# Shaping an antibody against a helix-turn-helix regulator

Target, a helix-turn-helix transcriptional regulator from unclassified Chloroflexota (possibly one domain of it): MVRTDDARLEQRVQHRGMDEVPVPSSRKREVLELVAAGYATKQIAARLGISTAAVDKHLRQLFRRYGVPNRAALVGAAYRRAHIA

Starting antibody, heavy-chain and light-chain variable domains: VH: QVQLKESGPGLVAPSQSLSITCTVSGLSLTSFNVNWVRQPPGKGLEWLGMIWANGSTSYNSTLKSRLSISKDNSKSQIFLKMNSLQTIDDARYYCVREDQRREGESYWGQGTLVTVSA VL: QAVVTQESALTTSPGETVTLTCRSSTGASIKDYDVNWVQEKPDHLFTGLIGADNNRVPGVPARFSGSLIGDKAALTITGAQTEDEAIYFCALYYIDSWVFGGGTKLTVL

Predicted starting complex, target first:
């Protein structure tokens, strides 16, 4: 279940110390996972029942959180931190 | 405590280049994004650009052709270079870090005054 | 190409509640962009107040809060104090860049 995976990820992140980036909250996490699965912005918006502008806002916040400027770098950074599987 | 301090030349001749160094203490530069912002005398704030934690850069589109932002992670320094200065570039220049744990929470340096004069 | 608009000046009194606003002239709704608030005090002292999702920066007094009111972002000071006399800027994170408003001069008399 997604909850169990989130708890394990949070434990690993917290164990790593000062440079840790918090695992994203529920909505941002859903966006992150769909980006990692290769969905385009319109597909993510439709799947989550939100506007494309709202998806873009979540993406911009994720980019800033992970310190990266684009989707490809976001997915790589999230995998390196074990925030996604 | 994390602190940022800007160091620049003070005076720059017209048409010359500006170089400003932001020195960061207390955190690794791989852990956060840093923005450059300026304030001309008696005026508001203008965003110049940023360097992402991963080293990528983004620039204000109106200034992009004159700007270069870089960093040296080992020295904890971020650099701003601006070419072809004119008197309209008179300003106090700031480096501003963003906390990666909470987007948009900004921490400002003291700023360094730059005057373009002959 | 966003233009961010703020009141140029507001006056309040100690103990009063005052609200500063920030709007974008773009076609996009303000709720779809991050809005940050920054305070400038004399001698060019800048302090971040409010970050994304209206999060108060650690150490900022609880009387400062961010919100959305209609099509505007708002900074509310509940129980203004004389030390709150300052210039307040909002900044909009638009696409991949920040755009600052012109700033609001708050006078506390």

The site centres on the target's basic helical stretch from Lys57 to Tyr66, flanked by loops at Glu20–Pro22 and Gly67–Pro69. Numbering runs sequentially along each chain, and antibody residues are marked heavy-chain or light-chain.

All structures and outcomes here come from computation, not measurement. Each mutant is compared with the working design, the best so far, which stays in place unless a mutant beats it.

## Around target Arg64

Problem: Does heavy-chain G104R hurt or help predicted binding?

Solution: It hurts badly. Gly104, in CDR-H3, only grazes target Arg64, and the mutant yields no reliable pose. Arginine may be too bulky here, or the loop may need glycine's flexibility.

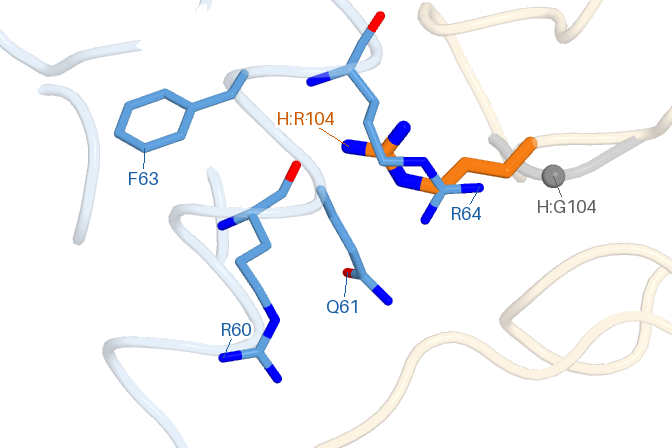
Heavy-chain G104R laid onto the earlier pose near target Arg60, Gln61, Phe63 and Arg64, with the old side chain gray, the new orange and the target blue. Each close-up shows one of several predicted models, with close polar atoms joined by dashes; only those that persist from model to model count as bonds in the text.

Problem: Which way does predicted binding move with heavy-chain N33Y?

Solution: Sharply downward. Asn33, in CDR-H1, hydrogen-bonds to the backbone of target Arg64. With tyrosine the complex cannot be modelled confidently, suggesting that a large ring cannot replace this short amide.

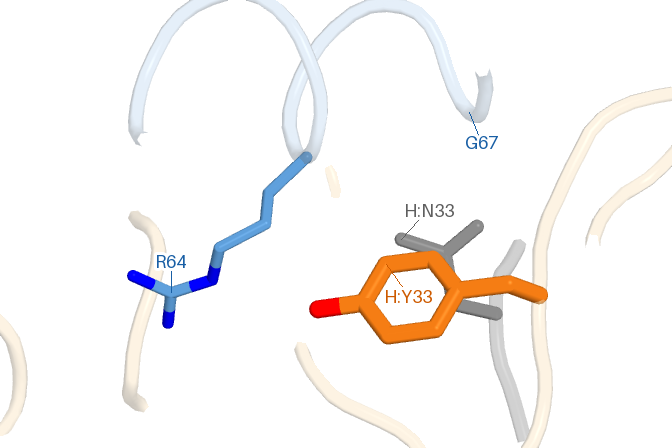
Heavy-chain N33Y laid onto the earlier pose near target Arg64 and Gly67.

## CDR-H3 and the basic helix

Problem: Heavy-chain Q100L and E105D with light-chain I95G: keep or toss?

Solution: Keep; predicted binding improves, and this becomes the working design. Leu100 gives up glutamine's hydrogen bond to the target Arg65 backbone but still packs there and reaches Val21. Position 105 stays off the target, and light-chain 95 still skims Arg60. Light-chain Asp34 gains a salt bridge to Arg60 and contact with Lys57, while light-chain Tyr94 settles against Arg60. No single change can claim the credit.

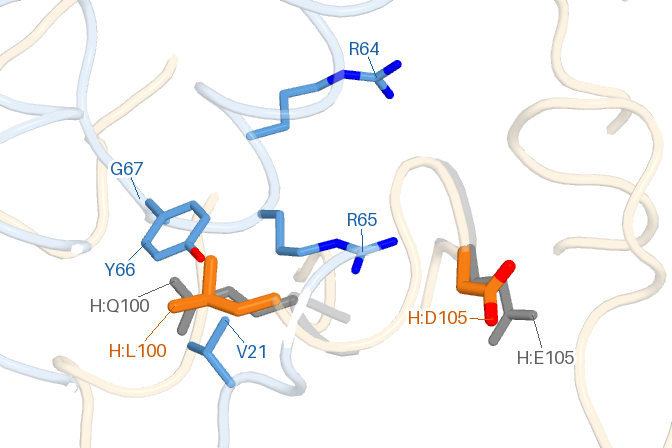
Heavy-chain Q100L and E105D with target Val21 and Arg64–Gly67.

Problem: Is heavy-chain E98S predicted to gain affinity?

Solution: No, it loses a great deal. Glu98 packs against target Arg64 and forms a salt bridge with it; serine makes no lasting contact. The pose shifts, and light-chain salt bridges to target Arg60 and Lys28 break, so Glu98 probably helps position the whole antibody.

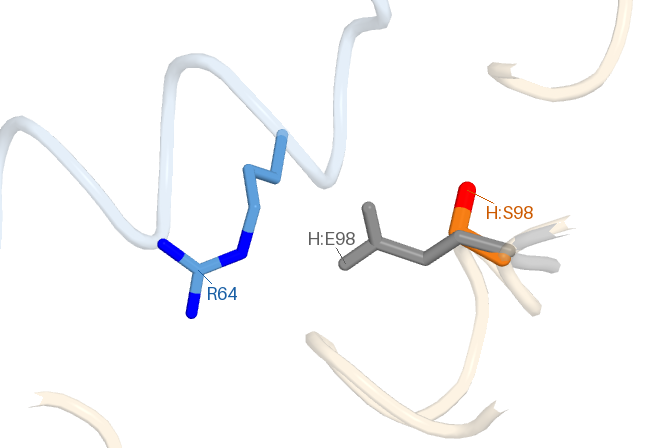
Heavy-chain E98S with target Arg64.

Problem: Where does heavy-chain L100S stand against the working design?

Solution: About level in predicted binding. Leucine rests on target Val21 and Arg65, whereas serine only brushes Arg65. That packing seems to contribute little in this design. Leu100 stays.

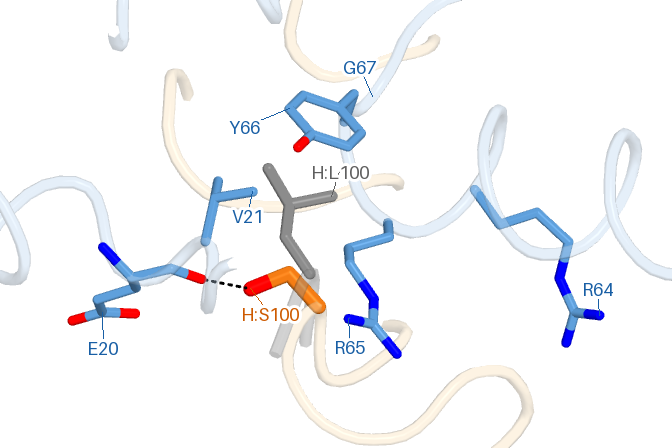
Heavy-chain L100S with target Glu20, Val21 and Arg64–Gly67.

## Across both antibody chains

Problem: Do heavy-chain A53L and L100R with light-chain D53N hurt or help?

Solution: They hurt predicted binding severely, leaving no trustworthy pose. Heavy-chain Ala53, in CDR-H2, lies against target Gly67 with a backbone hydrogen bond, where leucine may crowd. Arg100 brings positive charge toward target Arg65. Light-chain Asn53 lacks the charge that pairs aspartate with target Lys28. Any of these could be responsible.

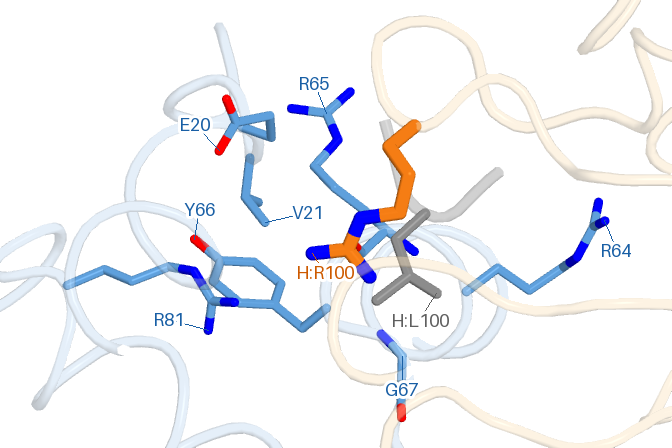
Heavy-chain L100R with target Glu20, Val21, Arg64–Gly67 and Arg81.

Problem: Which way does binding move with heavy-chain A53S and E98Q plus light-chain Y94H?

Solution: Far downward in the prediction, with no dependable pose. The changes disturb residues that contact target Gly67, Arg64 and Arg60, respectively. Given E98S, losing the Glu98 charge is a plausible cause, though it is not isolated here.

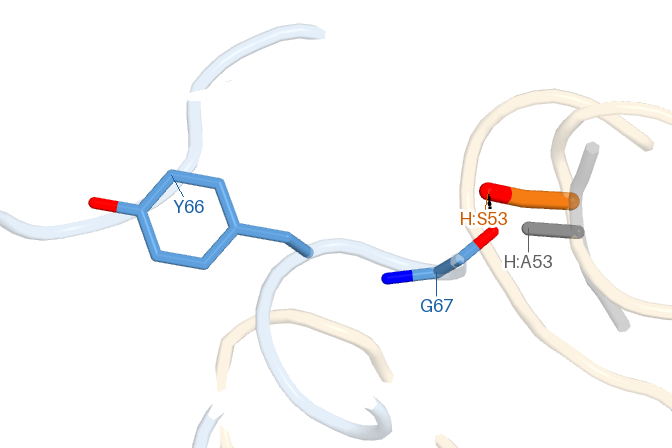
Heavy-chain A53S with target Tyr66 and Gly67.

Problem: Heavy-chain S106F with light-chain V57I: keep or toss?

Solution: Keep; modelled binding improves, and both changes enter the working design. Neither original residue holds a steady target contact. Phe106 now just reaches target Arg64, while Ile57, in CDR-L2, remains clear. The contacts do not explain the gain.

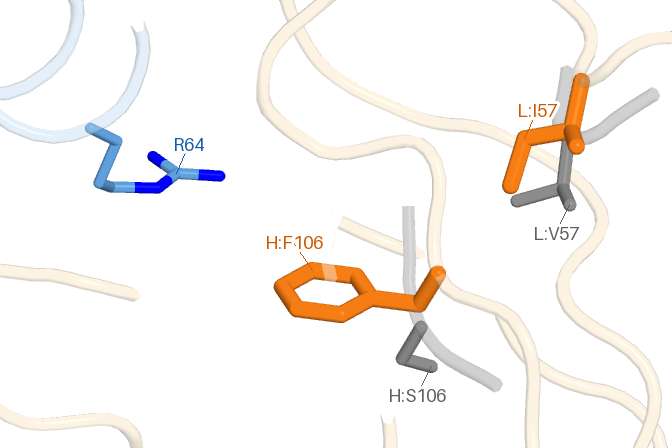
Heavy-chain S106F and light-chain V57I with target Arg64.

## The tip of CDR-H3

Problem: Is heavy-chain R101M predicted to gain affinity?

Solution: Yes, and it joins the working design. Arg101 packs on target Glu20 and Pro22, with a salt bridge to Glu20. Methionine instead nestles among Val21, Arg65, Tyr66, Arg81 and His83, and its backbone hydrogen-bonds to Arg65. Heavy-chain Leu100 gains contact with target Tyr66, and heavy-chain Arg102 with Pro22. A flexible, uncharged side chain probably suits this pocket, whose arginines could repel another arginine.

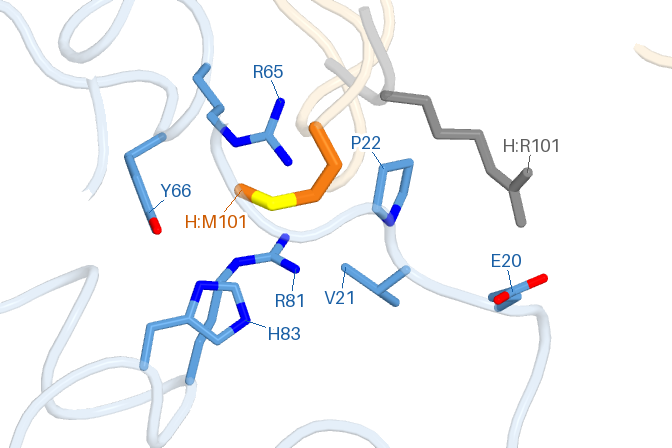
Heavy-chain R101M with target Glu20–Pro22, Arg65, Tyr66, Arg81 and His83.

Problem: Where does heavy-chain R102K stand against the working design?

Solution: Roughly level in computed binding. Lysine keeps the charge but loses arginine's contact with target Pro22, which therefore looks dispensable. Arg102 stays.

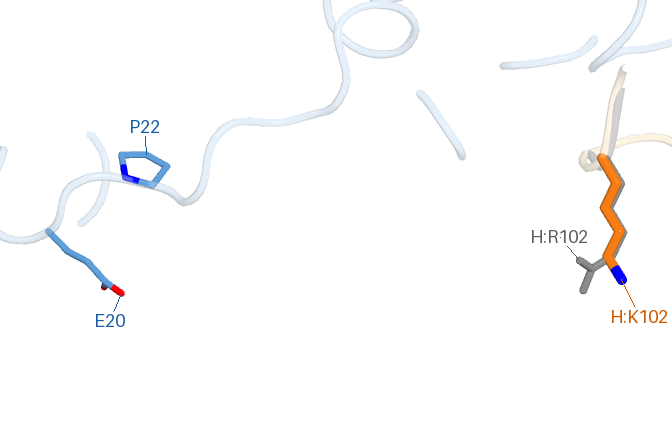
Heavy-chain R102K with target Glu20 and Pro22.

Problem: Does heavy-chain G104E hurt or help predicted binding?

Solution: It hurts greatly. Glycine grazes target Arg64, but glutamate finds no steady partner. The pose shifts: light-chain Asp53 gains a salt bridge to target Lys57, but heavy-chain Glu98 loses its packing on Arg64 and heavy-chain Met101 its bond to the Arg65 backbone. Since both charges fail here, space or loop shape is the likelier constraint.

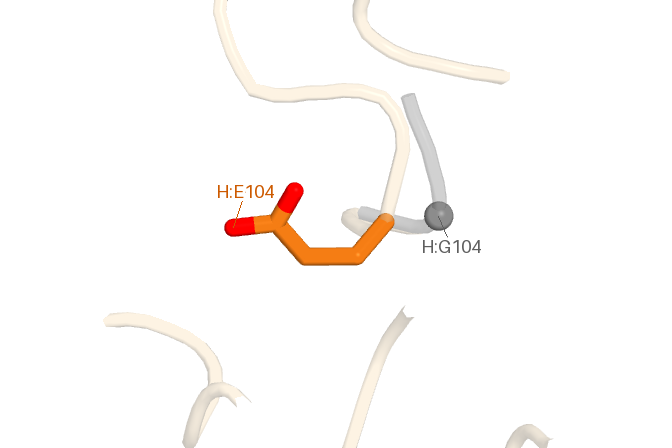
Heavy-chain G104E with the old binder laid onto the new pose, and no target residue near enough to draw.

Problem: Which way does predicted binding move with heavy-chain L100D?

Solution: Steeply downward. Leu100 by now packs along target Arg65, Tyr66 and Gly67; aspartate only skims Glu20, Val21 and Pro22. Heavy-chain Met101 loses its hydrogen bonds to Arg65. Serine was tolerated before Met101 arrived, so the cause may be negative charge near Glu20, or a loop that now relies more on leucine.

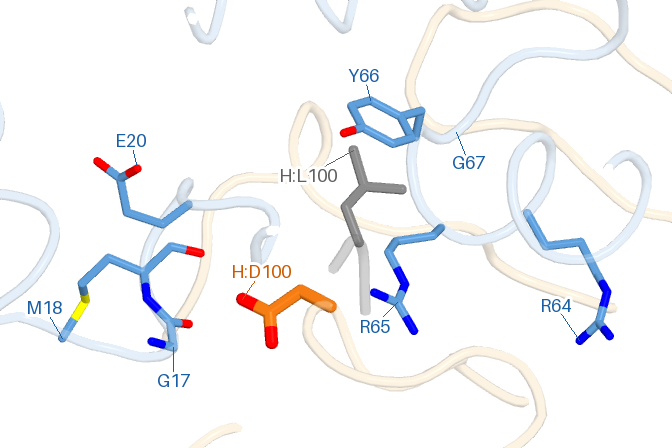
Heavy-chain L100D with target Gly17, Met18, Glu20 and Arg64–Gly67.

## The arginines and the Gly67 loop

Problem: Light-chain G95D: keep or toss?

Solution: Either; predicted binding is essentially unaffected, and Gly95 stays. Both residues at this CDR-L3 position barely reach target Arg60, so the added charge finds no salt bridge. Heavy-chain Arg102 loses contact with target Pro22, again at no evident cost.

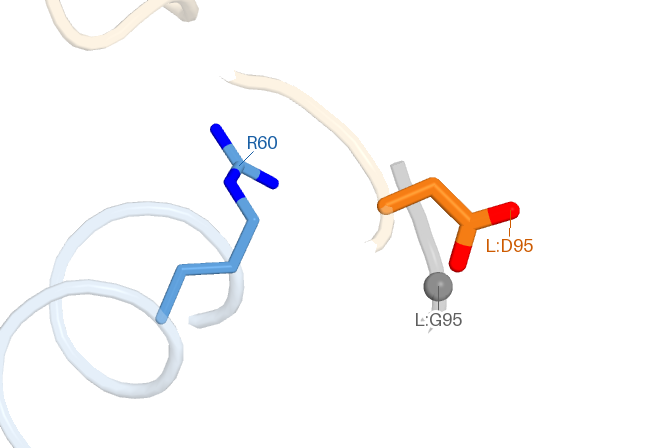
Light-chain G95D with target Arg60.

Problem: Is heavy-chain E98G predicted to gain affinity?

Solution: No, it falls far behind. Glycine removes the salt bridge and packing with target Arg64. The pose shifts, pulling heavy-chain Leu100 off Tyr66 and Gly67 and breaking the bond from heavy-chain Met101 to the Arg65 backbone. Like E98S, this points to Glu98 as an anchor.

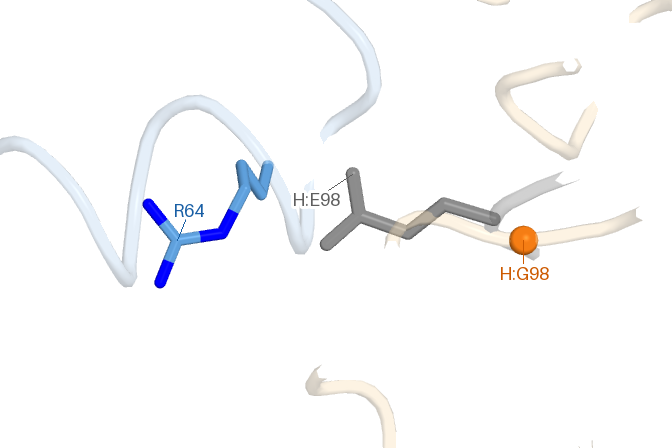
Heavy-chain E98G with target Arg64.

Problem: Where does heavy-chain W52D with M101Q stand against the working design?

Solution: Far behind in the prediction, with no credible pose. Trp52, in CDR-H2, spans target Phe63, Arg64 and Gly67–Pro69, a surface aspartate is too small to cover. Glutamine also puts a polar amide in place of the pocket-filling Met101. Their separate costs are unknown.

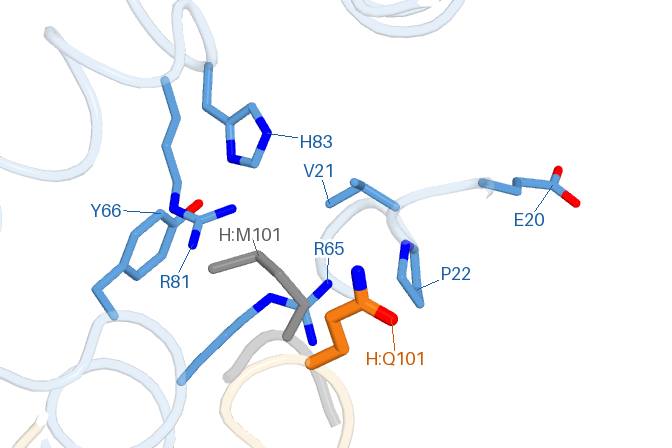
Heavy-chain M101Q laid onto the earlier pose near target Glu20–Pro22, Arg65, Tyr66, Arg81 and His83.

Problem: Do heavy-chain A53T and L100M hurt or help predicted binding?

Solution: They hurt. Thr53 preserves alanine's packing and backbone bond with target Gly67. Met100 retains leucine's contacts with Arg65 and Tyr66 but not Gly67. The pose shifts, and heavy-chain Met101 leaves Arg65 and touches Pro22. That displacement may explain the loss, but either change could cause it.

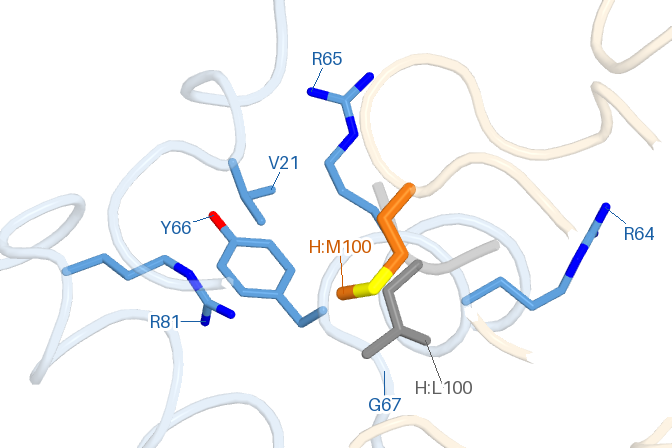
Heavy-chain L100M with target Val21, Arg64–Gly67 and Arg81.

Problem: Which way does binding move with heavy-chain E103G plus light-chain K31Y and Y93W?

Solution: Strongly downward, as modelled. Glu103 forms salt bridges with target Lys28 and Arg65 and packs on Gln61, Arg64 and Arg65; glycine merely brushes Arg65. Light-chain Tyr31 keeps the backbone bond to Lys57, and light-chain Trp93 still covers Arg60 and Arg64. Light-chain Asp53 picks up a salt bridge to Arg65, but heavy-chain Met101 slips from Arg81. Losing Glu103 is the likeliest cause, though it is not tested alone.

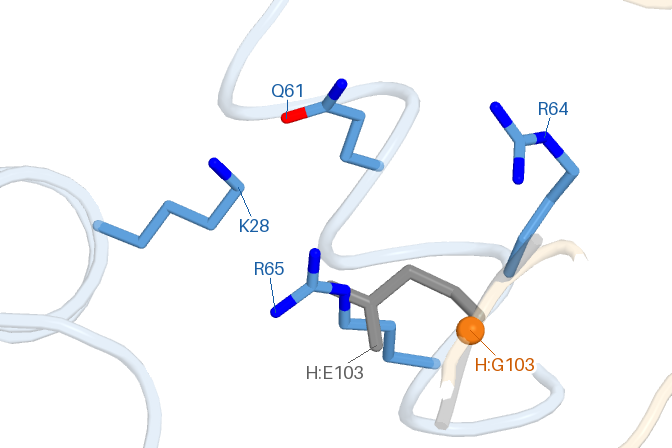
Heavy-chain E103G with target Lys28, Gln61, Arg64 and Arg65.

## The whole interface

The best design carries heavy-chain Q100L, R101M, E105D and S106F, with light-chain V57I and I95G. It is predicted to bind far better than the starting antibody, through a confidently modelled interface.

Its sequence: VH: QVQLKESGPGLVAPSQSLSITCTVSGLSLTSFNVNWVRQPPGKGLEWLGMIWANGSTSYNSTLKSRLSISKDNSKSQIFLKMNSLQTIDDARYYCVREDLMREGDFYWGQGTLVTVSA VL: QAVVTQESALTTSPGETVTLTCRSSTGASIKDYDVNWVQEKPDHLFTGLIGADNNRIPGVPARFSGSLIGDKAALTITGAQTEDEAIYFCALYYGDSWVFGGGTKLTVL

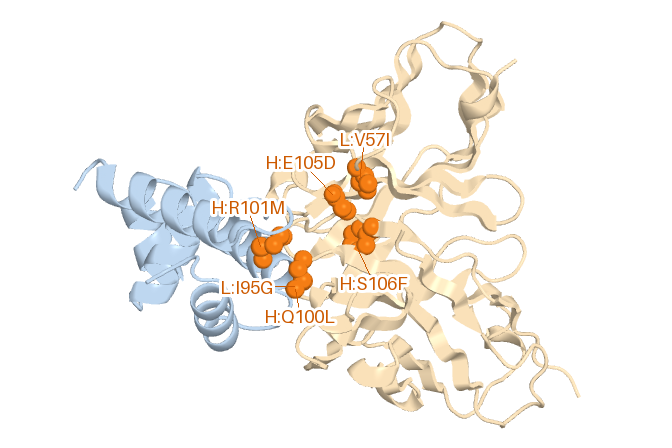
The final complex, with the target pale blue, the antibody pale orange and side chains that differ from the start as orange spheres.

The predictions favor acidic side chains placed to pair with the target's basic face. Heavy-chain Glu98 against Arg64 has the clearest support. Heavy-chain Glu103 pairs with Lys28 and Arg65, light-chain Asp34 with Arg60 and Arg64, and light-chain Asp53 with Lys28, though none is tested alone. Aromatic residues cover the same region: heavy-chain Trp52 and light-chain Tyr93, Tyr94 and Trp98.

They also favor a flexible, hydrophobic methionine at heavy-chain 101, reaching toward target Tyr66, Arg81 and His83, with leucine beside it at 100. The heavy chain does best with compact Asn33 at the Arg64 backbone, Ala53 against Gly67, and glycine at 104. Heavy-chain 102 and light-chain 95 appear more forgiving.

The changes to avoid, by these predictions, are removing the Glu98 acid, enlarging heavy-chain 33 or 104, and adding negative charge indiscriminately: it brings nothing at light-chain 95 and costs heavily at heavy-chain 100 and 104.